Tuning a nanobody against a fungal glycoside hydrolase

The target is a glycoside hydrolase family 12 protein from Agaricomycetes: MKLTALSIYVILARCAAASQMLTGQWTCVDSGAYELCQNLWGEDNGTGSQNATLYSASGDSISWSTTYTWSGGQYDVKSYSSVNQLSANGMLLSDITSAPTSWDWEYQEISSDLVADVSYDIWVGTTPDDPGSNTTTFEIMIWVSTEGGAGPLGSQVASDISVGGYTWNLYEGPNTYWETISFVTTEGNLNNFSSDLKDFFDYLVANYGVSDSDYLQAVESGTEPFTGSATLYTSSFYVVVNT

The starting binder is a nanobody: QVQLVESGGGLVQAGDSLRLSCAASGRPVSSASMGWFRQALGKEREFVAVITRNYGTTYYTDSVKGRFTISRDNAKNTVYLQMNSLKPEDTAVYYCARRPPYSPYSLYETEAYAYWGQGTQVTVSS

Modelled complex:
Amino acid sequence: MKLTALSIYVILARCAAASQMLTGQWTCVDSGAYELCQNLWGEDNGTGSQNATLYSASGDSISWSTTYTWSGGQYDVKSYSSVNQLSANGMLLSDITSAPTSWDWEYQEISSDLVADVSYDIWVGTTPDDPGSNTTTFEIMIWVSTEGGAGPLGSQVASDISVGGYTWNLYEGPNTYWETISFVTTEGNLNNFSSDLKDFFDYLVANYGVSDSDYLQAVESGTEPFTGSATLYTSSFYVVVNT
Amino acid sequence: QVQLVESGGGLVQAGDSLRLSCAASGRPVSSASMGWFRQALGKEREFVAVITRNYGTTYYTDSVKGRFTISRDNAKNTVYLQMNSLKPEDTAVYYCARRPPYSPYSLYETEAYAYWGQGTQVTVSS
């Protein structure tokens, strides 16, 4: 492919610089279908530091790590360093036919005092645009890991439910202007999570008041550290939303 | 490194119009929700207007609805606030702000915004 010499060079140049370390509070990088961000929104709740490292993005997949040390504010989130699936924004829930996802991750180092989660953070609302307006109706979290007794916002409203091929405890509570609903693994760390997000949406539409006339406002996956040190490595992650 | 620089403020009379500009660098204004906030002397910074990332949906605080219009020009990487029918109560320092991709705060809260300009003074005399 002759036009490909320049295109391949541009792709290869981006791939050759694929190990990019982000250290700033709000620093982001776009790569493939994803935007990887530091997102240290709660850093003033404690003391510490964090970086995120992009390793690769190809097709619909991305690989990255998050390394941090946090102290103080034991029950306060310091960040949500995460990838945002850019193409999912604005899709109508009732139009979604499937949303296959896979997340292969591991902690490479952790401190004994680690308090953290590894989670999807999905936003829905009555308009297709950014979350956080009075049009946002639900924040939907899927916790594939909890360490050190980290727990979601709200109260437990169900136990040991089967959704997406796994079992969960479900929590619900108000946040700012929307409700937060969190599926929390009952199977320990789901290091090789593979599922269809539509199963989670369908469950909530049927049982918890989510409207399938709502839109996806954001689809994010990452980690919330409360305290401690860790390196969270994602060797492969994807989420694809089909309509 | 995102930078935001406001301009267009000044001293005007009640009933006048002004257009504020927010020149952005580092990242496109179209890649985030962009807002205007204002801070009157002795008051907390308050929400004025926001234009959203993907669809350009606009929201306004009640006291400015029908008088102010937020817009953006992606080619110039600039966000505007057209302020018509100005009142003395609109006197404030006006700030442009850019939202990060994730925030637990609403679009209407200062805490939802990661980057801020240094502000431009608008003074409306009676």

Numbering runs sequentially along each chain, without an antibody scheme. At the site, the binder's CDR3 loop lies against target aromatics W26, W41 and Y177. CDR2 meets a target loop around the acidic D129 and D130, while binder R27 and R53 form salt bridges with target E35. All structures here are modeled, so every effect on binding is a prediction. Each candidate mutates the incumbent, the best binder so far.

Y108→S with A114→L, both in CDR3, is far inferior to the start by the score. Y108 had rested against target S133 and A114 against target W26, but the candidate cannot be placed reliably. Losing the ring or crowding the tryptophan could each be responsible.

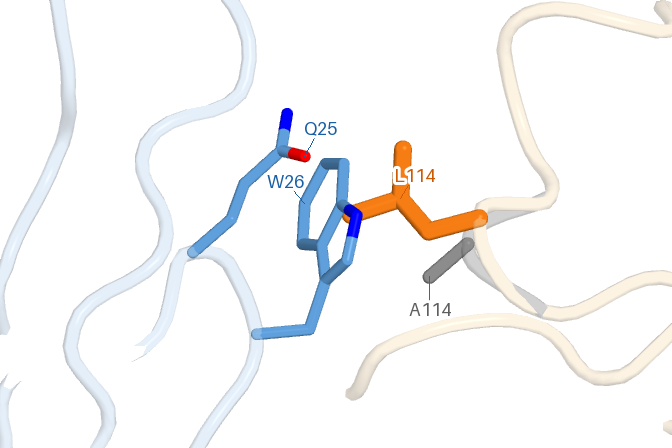
A114→L near target Q25 and W26, overlaid on the earlier design's pose, with the old side chain gray, the new one orange and target residues blue. Here and below, any dashes link polar atoms that lie close in one sampled model; the text counts only contacts that most of the models share.

P100→I, in CDR3, is superior by the score and becomes the incumbent. Both residues lie against target W26, and binder N54 gains contact with target D130. Isoleucine may fit the indole ring better, or removing proline may let the loop relax.

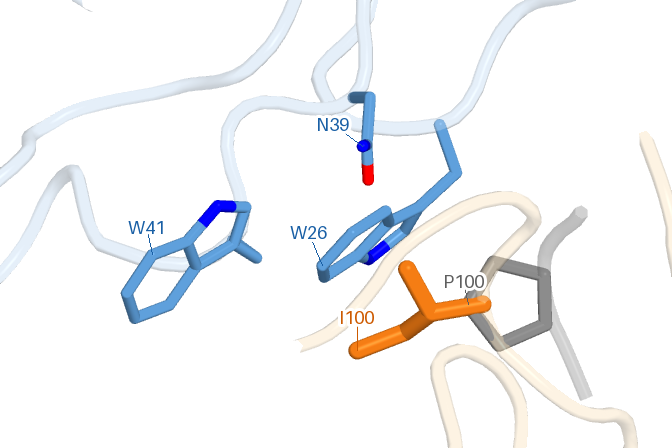
P100→I beside target W26, N39 and W41.

Combining I100→F and Y105→D in CDR3 gives a far inferior score. The old side chains touched target W26 and W41, respectively, and no dependable complex emerges with the new ones. Extra bulk beside one tryptophan or a charge beside the other might explain it.

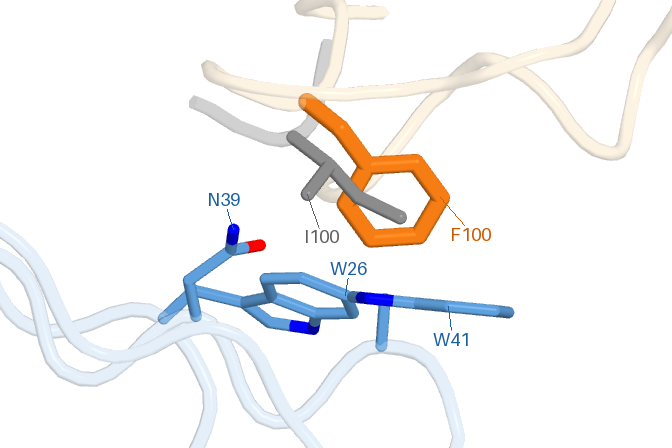
I100→F with target W26, N39 and W41.

L107→T, also in CDR3, is far inferior by the score. Its backbone hydrogen bond to target G132 and its contact with target S133 survive, but the packing against G132 disappears. Binder R53 and N54 lose contacts too. The smaller, more polar threonine probably covers this loop less well.

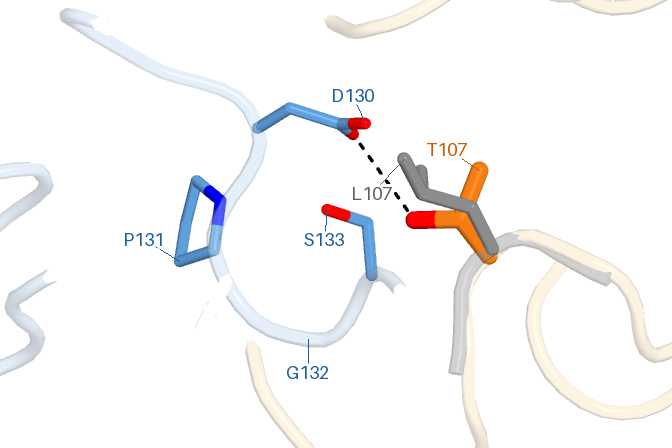
L107→T along target residues D130 to S133.

R53→K, in CDR2, scores about level with the incumbent, which stays. Lysine keeps the backbone hydrogen bond to target D130 but loses the salt bridge to target E35, and binder N54 loses its bond to target N89. That salt bridge appears dispensable, at least while a positive charge remains.

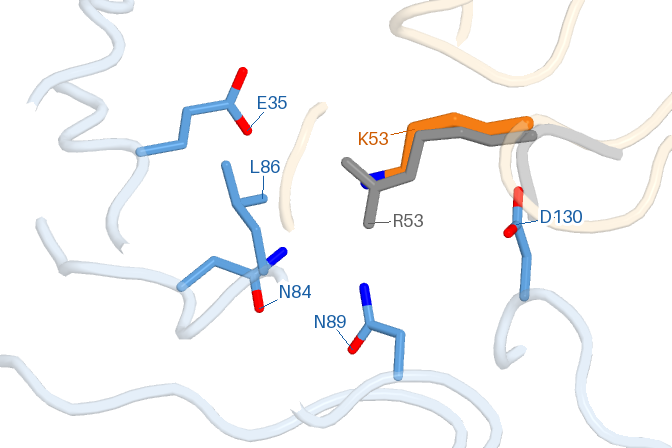
R53→K among target E35, N89 and D130.

With Y102→K in CDR3, the candidate is inferior by the score. Either residue bonds through its backbone to target N39 and touches target E220, yet lysine forms no salt bridge with that acid. Binder N54 loses packing against target D130, but the contacts offer little further explanation.

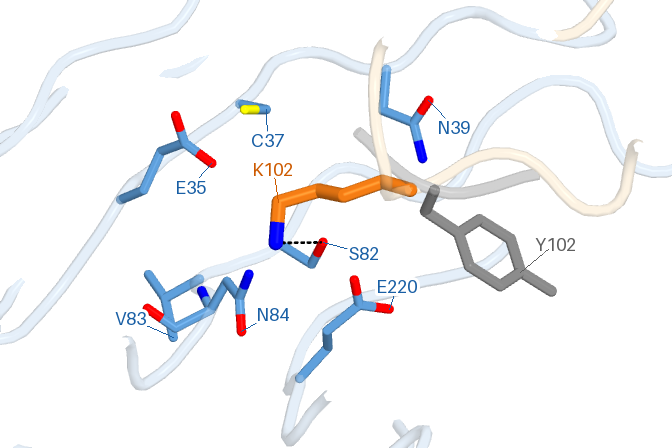
Y102→K near target E35, N39 and E220.

N54→H, in CDR2, leaves the score essentially unchanged and is not kept. Histidine preserves hydrogen bonds to target N89 and D129 while giving up asparagine's contacts with target D130. The retained polar links may be enough.

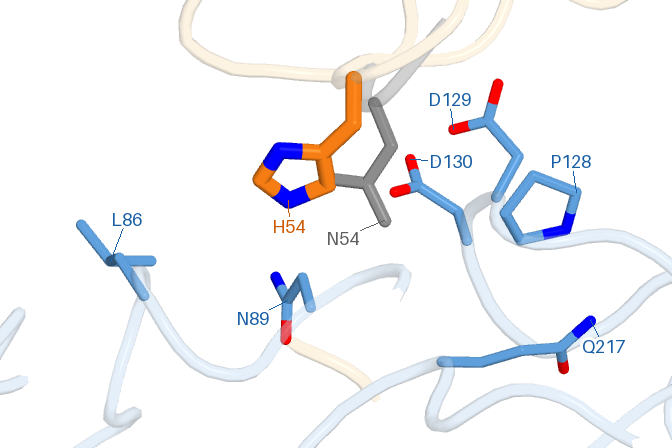
N54→H with target N89, D129 and D130.

The CDR2 mutation R53→F is inferior by the score. The ring settles against target L86 and D130 and the backbone bond persists, but the salt bridge to target E35 goes. Since lysine loses that bridge without penalty, the likelier cost is replacing a flexible, positive side chain with an oily ring in acidic surroundings.

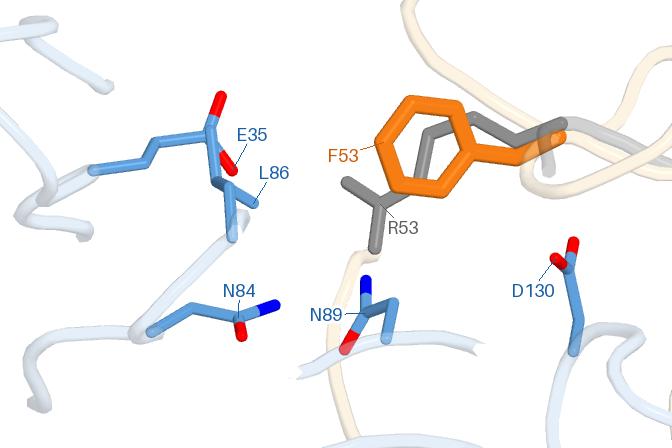
R53→F among target E35, L86 and D130.

L107→Y, in CDR3, proves far inferior by the score. Leucine fitted against target G132 and S133, whereas the tyrosine candidate has no trustworthy placement. The larger ring may not fit where the two backbones approach so closely.

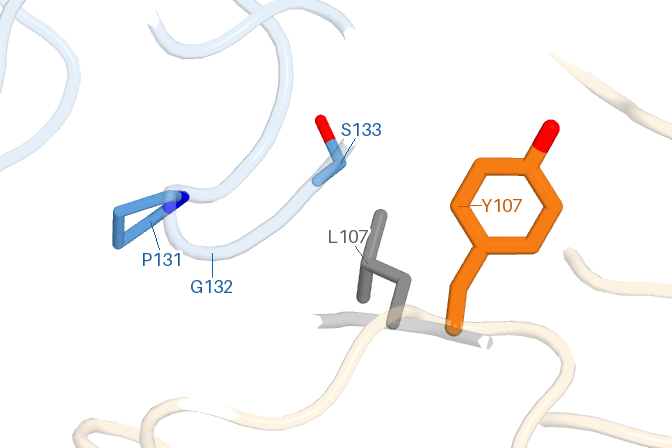
L107→Y beside target P131, G132 and S133.

Y55→S in CDR2, together with Y105→L in CDR3, is superior by the score, and both are carried forward. S55 still touches target P128, leaves target G90, and bonds to target D129 through its side chain rather than its backbone. Binder N54 and Y59 also gain hydrogen bonds to D129, though binder T57 loses one. Meanwhile, L105 gives up tyrosine's contact with target W41 and finds no lasting partner. A better polar network is a plausible cause, but neither mutation is tested alone.

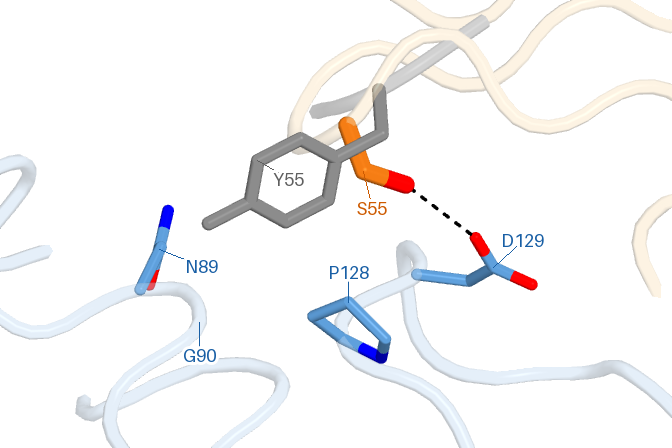
Y55→S near target G90, P128 and D129.

A112→G, in CDR3, yields an inferior score. Neither residue consistently touches the target, and binder N54 and P101 actually gain contacts, so the interface does not explain the result. Glycine may make the loop too flexible.

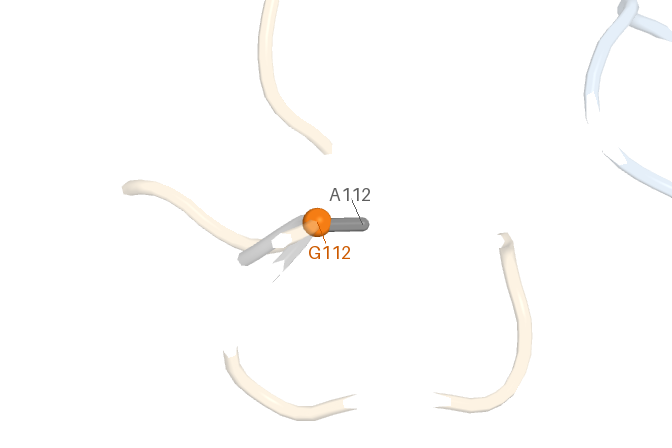
A112→G, with no target residue near enough to draw.

Pairing S33→D in CDR1 with S106→L in CDR3 is far inferior by the score. S33 had hydrogen-bonded to target D130 and S106 had touched target Y177, but the arrangement of the chains is now uncertain. Repulsion between aspartates is a reasonable suspect, as is crowding by leucine.

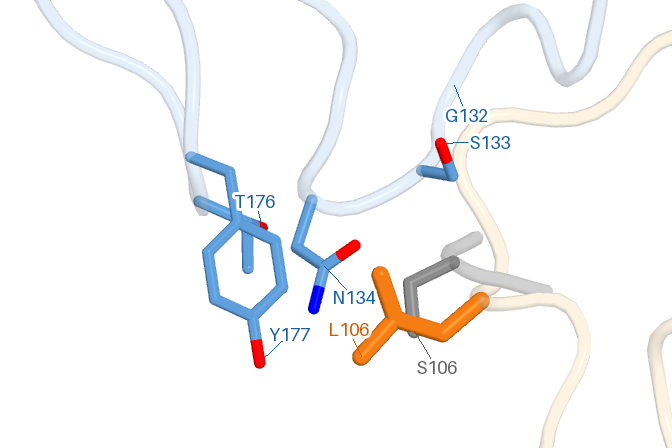
S106→L beside target S133, T176 and Y177.

I100→Q, in CDR3, is superior by the score and takes over as incumbent. Contact with target W26 remains, while binder Y59 gains contact with target S133 and binder Y102 leaves target E220. Glutamine may lay its carbon stem on the ring while keeping its amide in water, although the contacts do not settle this.

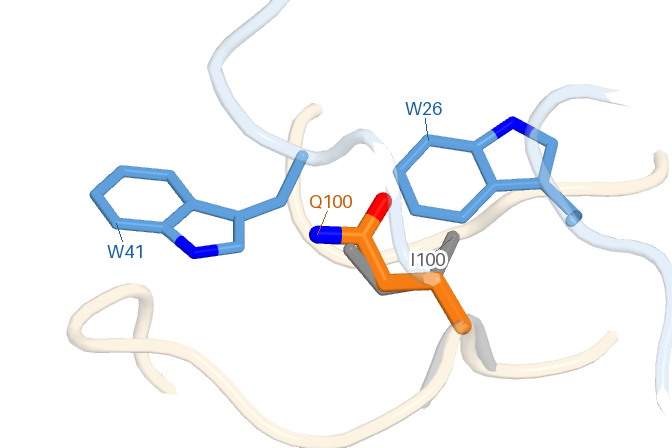
I100→Q with target W26 and W41.

R99→F plus P104→F, both in CDR3, makes a far inferior candidate by the score. R99 had bonded to the backbone of target P131, while P104 lay against target W41 and bonded through its backbone to target T176. The new complex cannot be modeled with confidence. Phenylalanine offers neither arginine's hydrogen-bond donors nor proline's rigid turn, and either loss could matter.

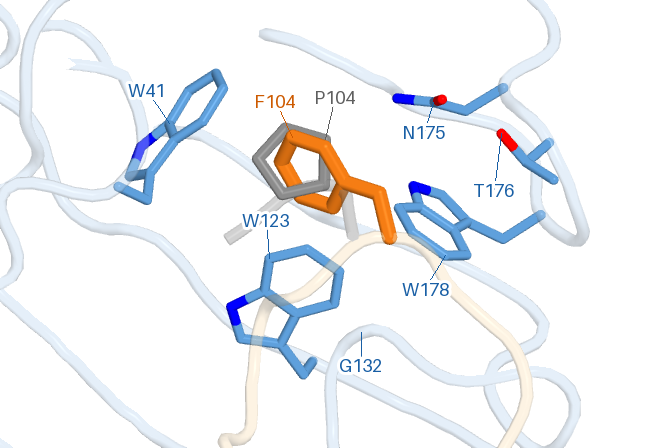
P104→F among target W41, W123, T176 and W178.

By the score, the CDR3 mutation L107→P is far inferior. Leucine's contacts with target G132 and S133 give way to an unresolved placement. Proline lacks a backbone NH and restricts the chain, so it could disrupt the backbone pairing with G132. Yet threonine keeps that bond and also fares badly, suggesting that side-chain fit matters too.

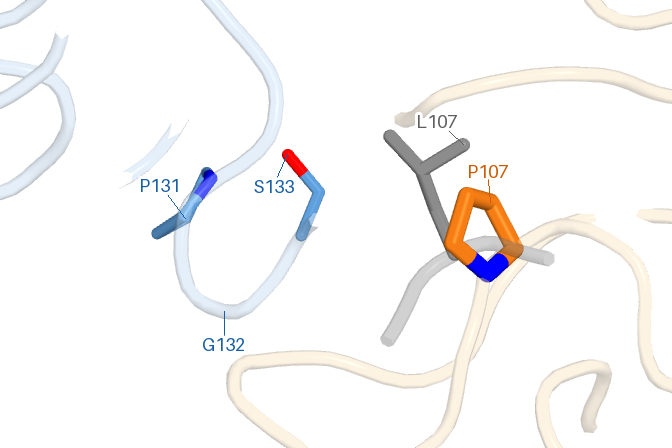
L107→P beside target P131, G132 and S133.

Q100→I with S103→G, both in CDR3, is far inferior by the score. Position 100 still meets target W26, but G103 trades serine's contact with target W41 for a glancing approach to target W123. Binder P104 also loses its bond to target T176. Isoleucine already ranks below glutamine, and the larger drop here suggests that glycine adds a cost, perhaps by loosening the turn.

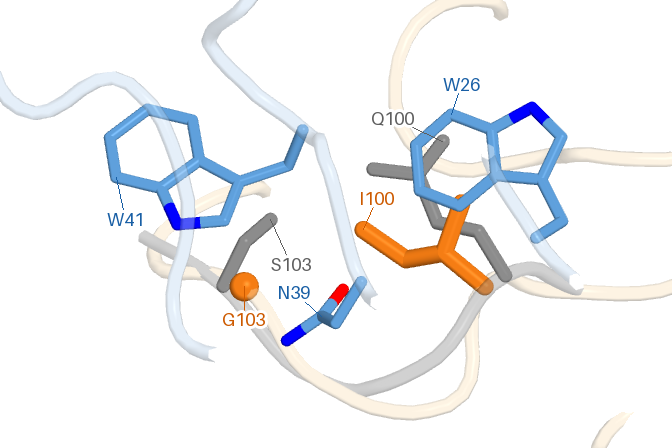
Q100→I and S103→G near target W26, N39 and W41.

The best design overall carries Y55→S, P100→Q and Y105→L, and is far superior to the start by the score, with a confidently predicted interface: QVQLVESGGGLVQAGDSLRLSCAASGRPVSSASMGWFRQALGKEREFVAVITRNSGTTYYTDSVKGRFTISRDNAKNTVYLQMNSLKPEDTAVYYCARRQPYSPLSLYETEAYAYWGQGTQVTVSS

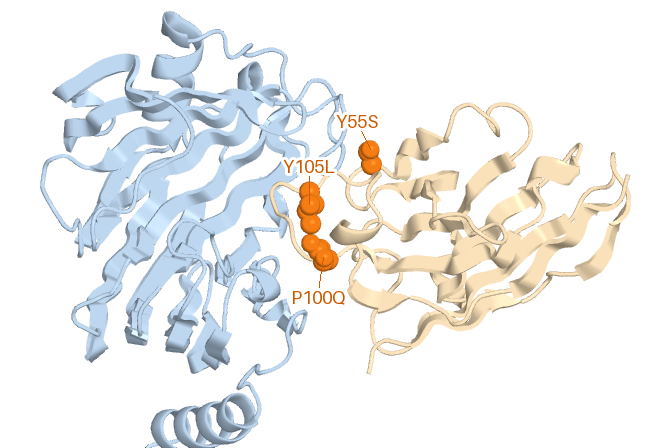
The final complex, with the target pale blue, the binder pale orange and side chains that differ from the start as orange spheres.

The predictions favor a binder that meets the target's acidic patch with polar and positive side chains. Binder S33, N54, S55, T57 and Y59 supply hydrogen bonds around target D129 and D130, with histidine tolerated at 54. Binder R27 and R53 pair with target E35, and position 53 accepts lysine more readily than phenylalanine.

In CDR3, they favor a close fit to the target's aromatics. Binder Q100, P101, A114 and Y115 surround target W26, with glutamine preferred over isoleucine, and isoleucine over proline, at 100. Binder S103 and P104 meet target W41, and binder R99 holds the backbone of target P131. The clearest preference is for leucine at 107, against target G132 and S133, where threonine, tyrosine and proline each carry a large penalty.

For predicted binding, avoid those replacements, along with lysine at 102 and glycine at 112. Evidence from paired mutations also argues, less certainly, against acids at 33 and 105, added bulk at 100, 104, 106 and 114, phenylalanine at 99, glycine at 103 and serine at 108.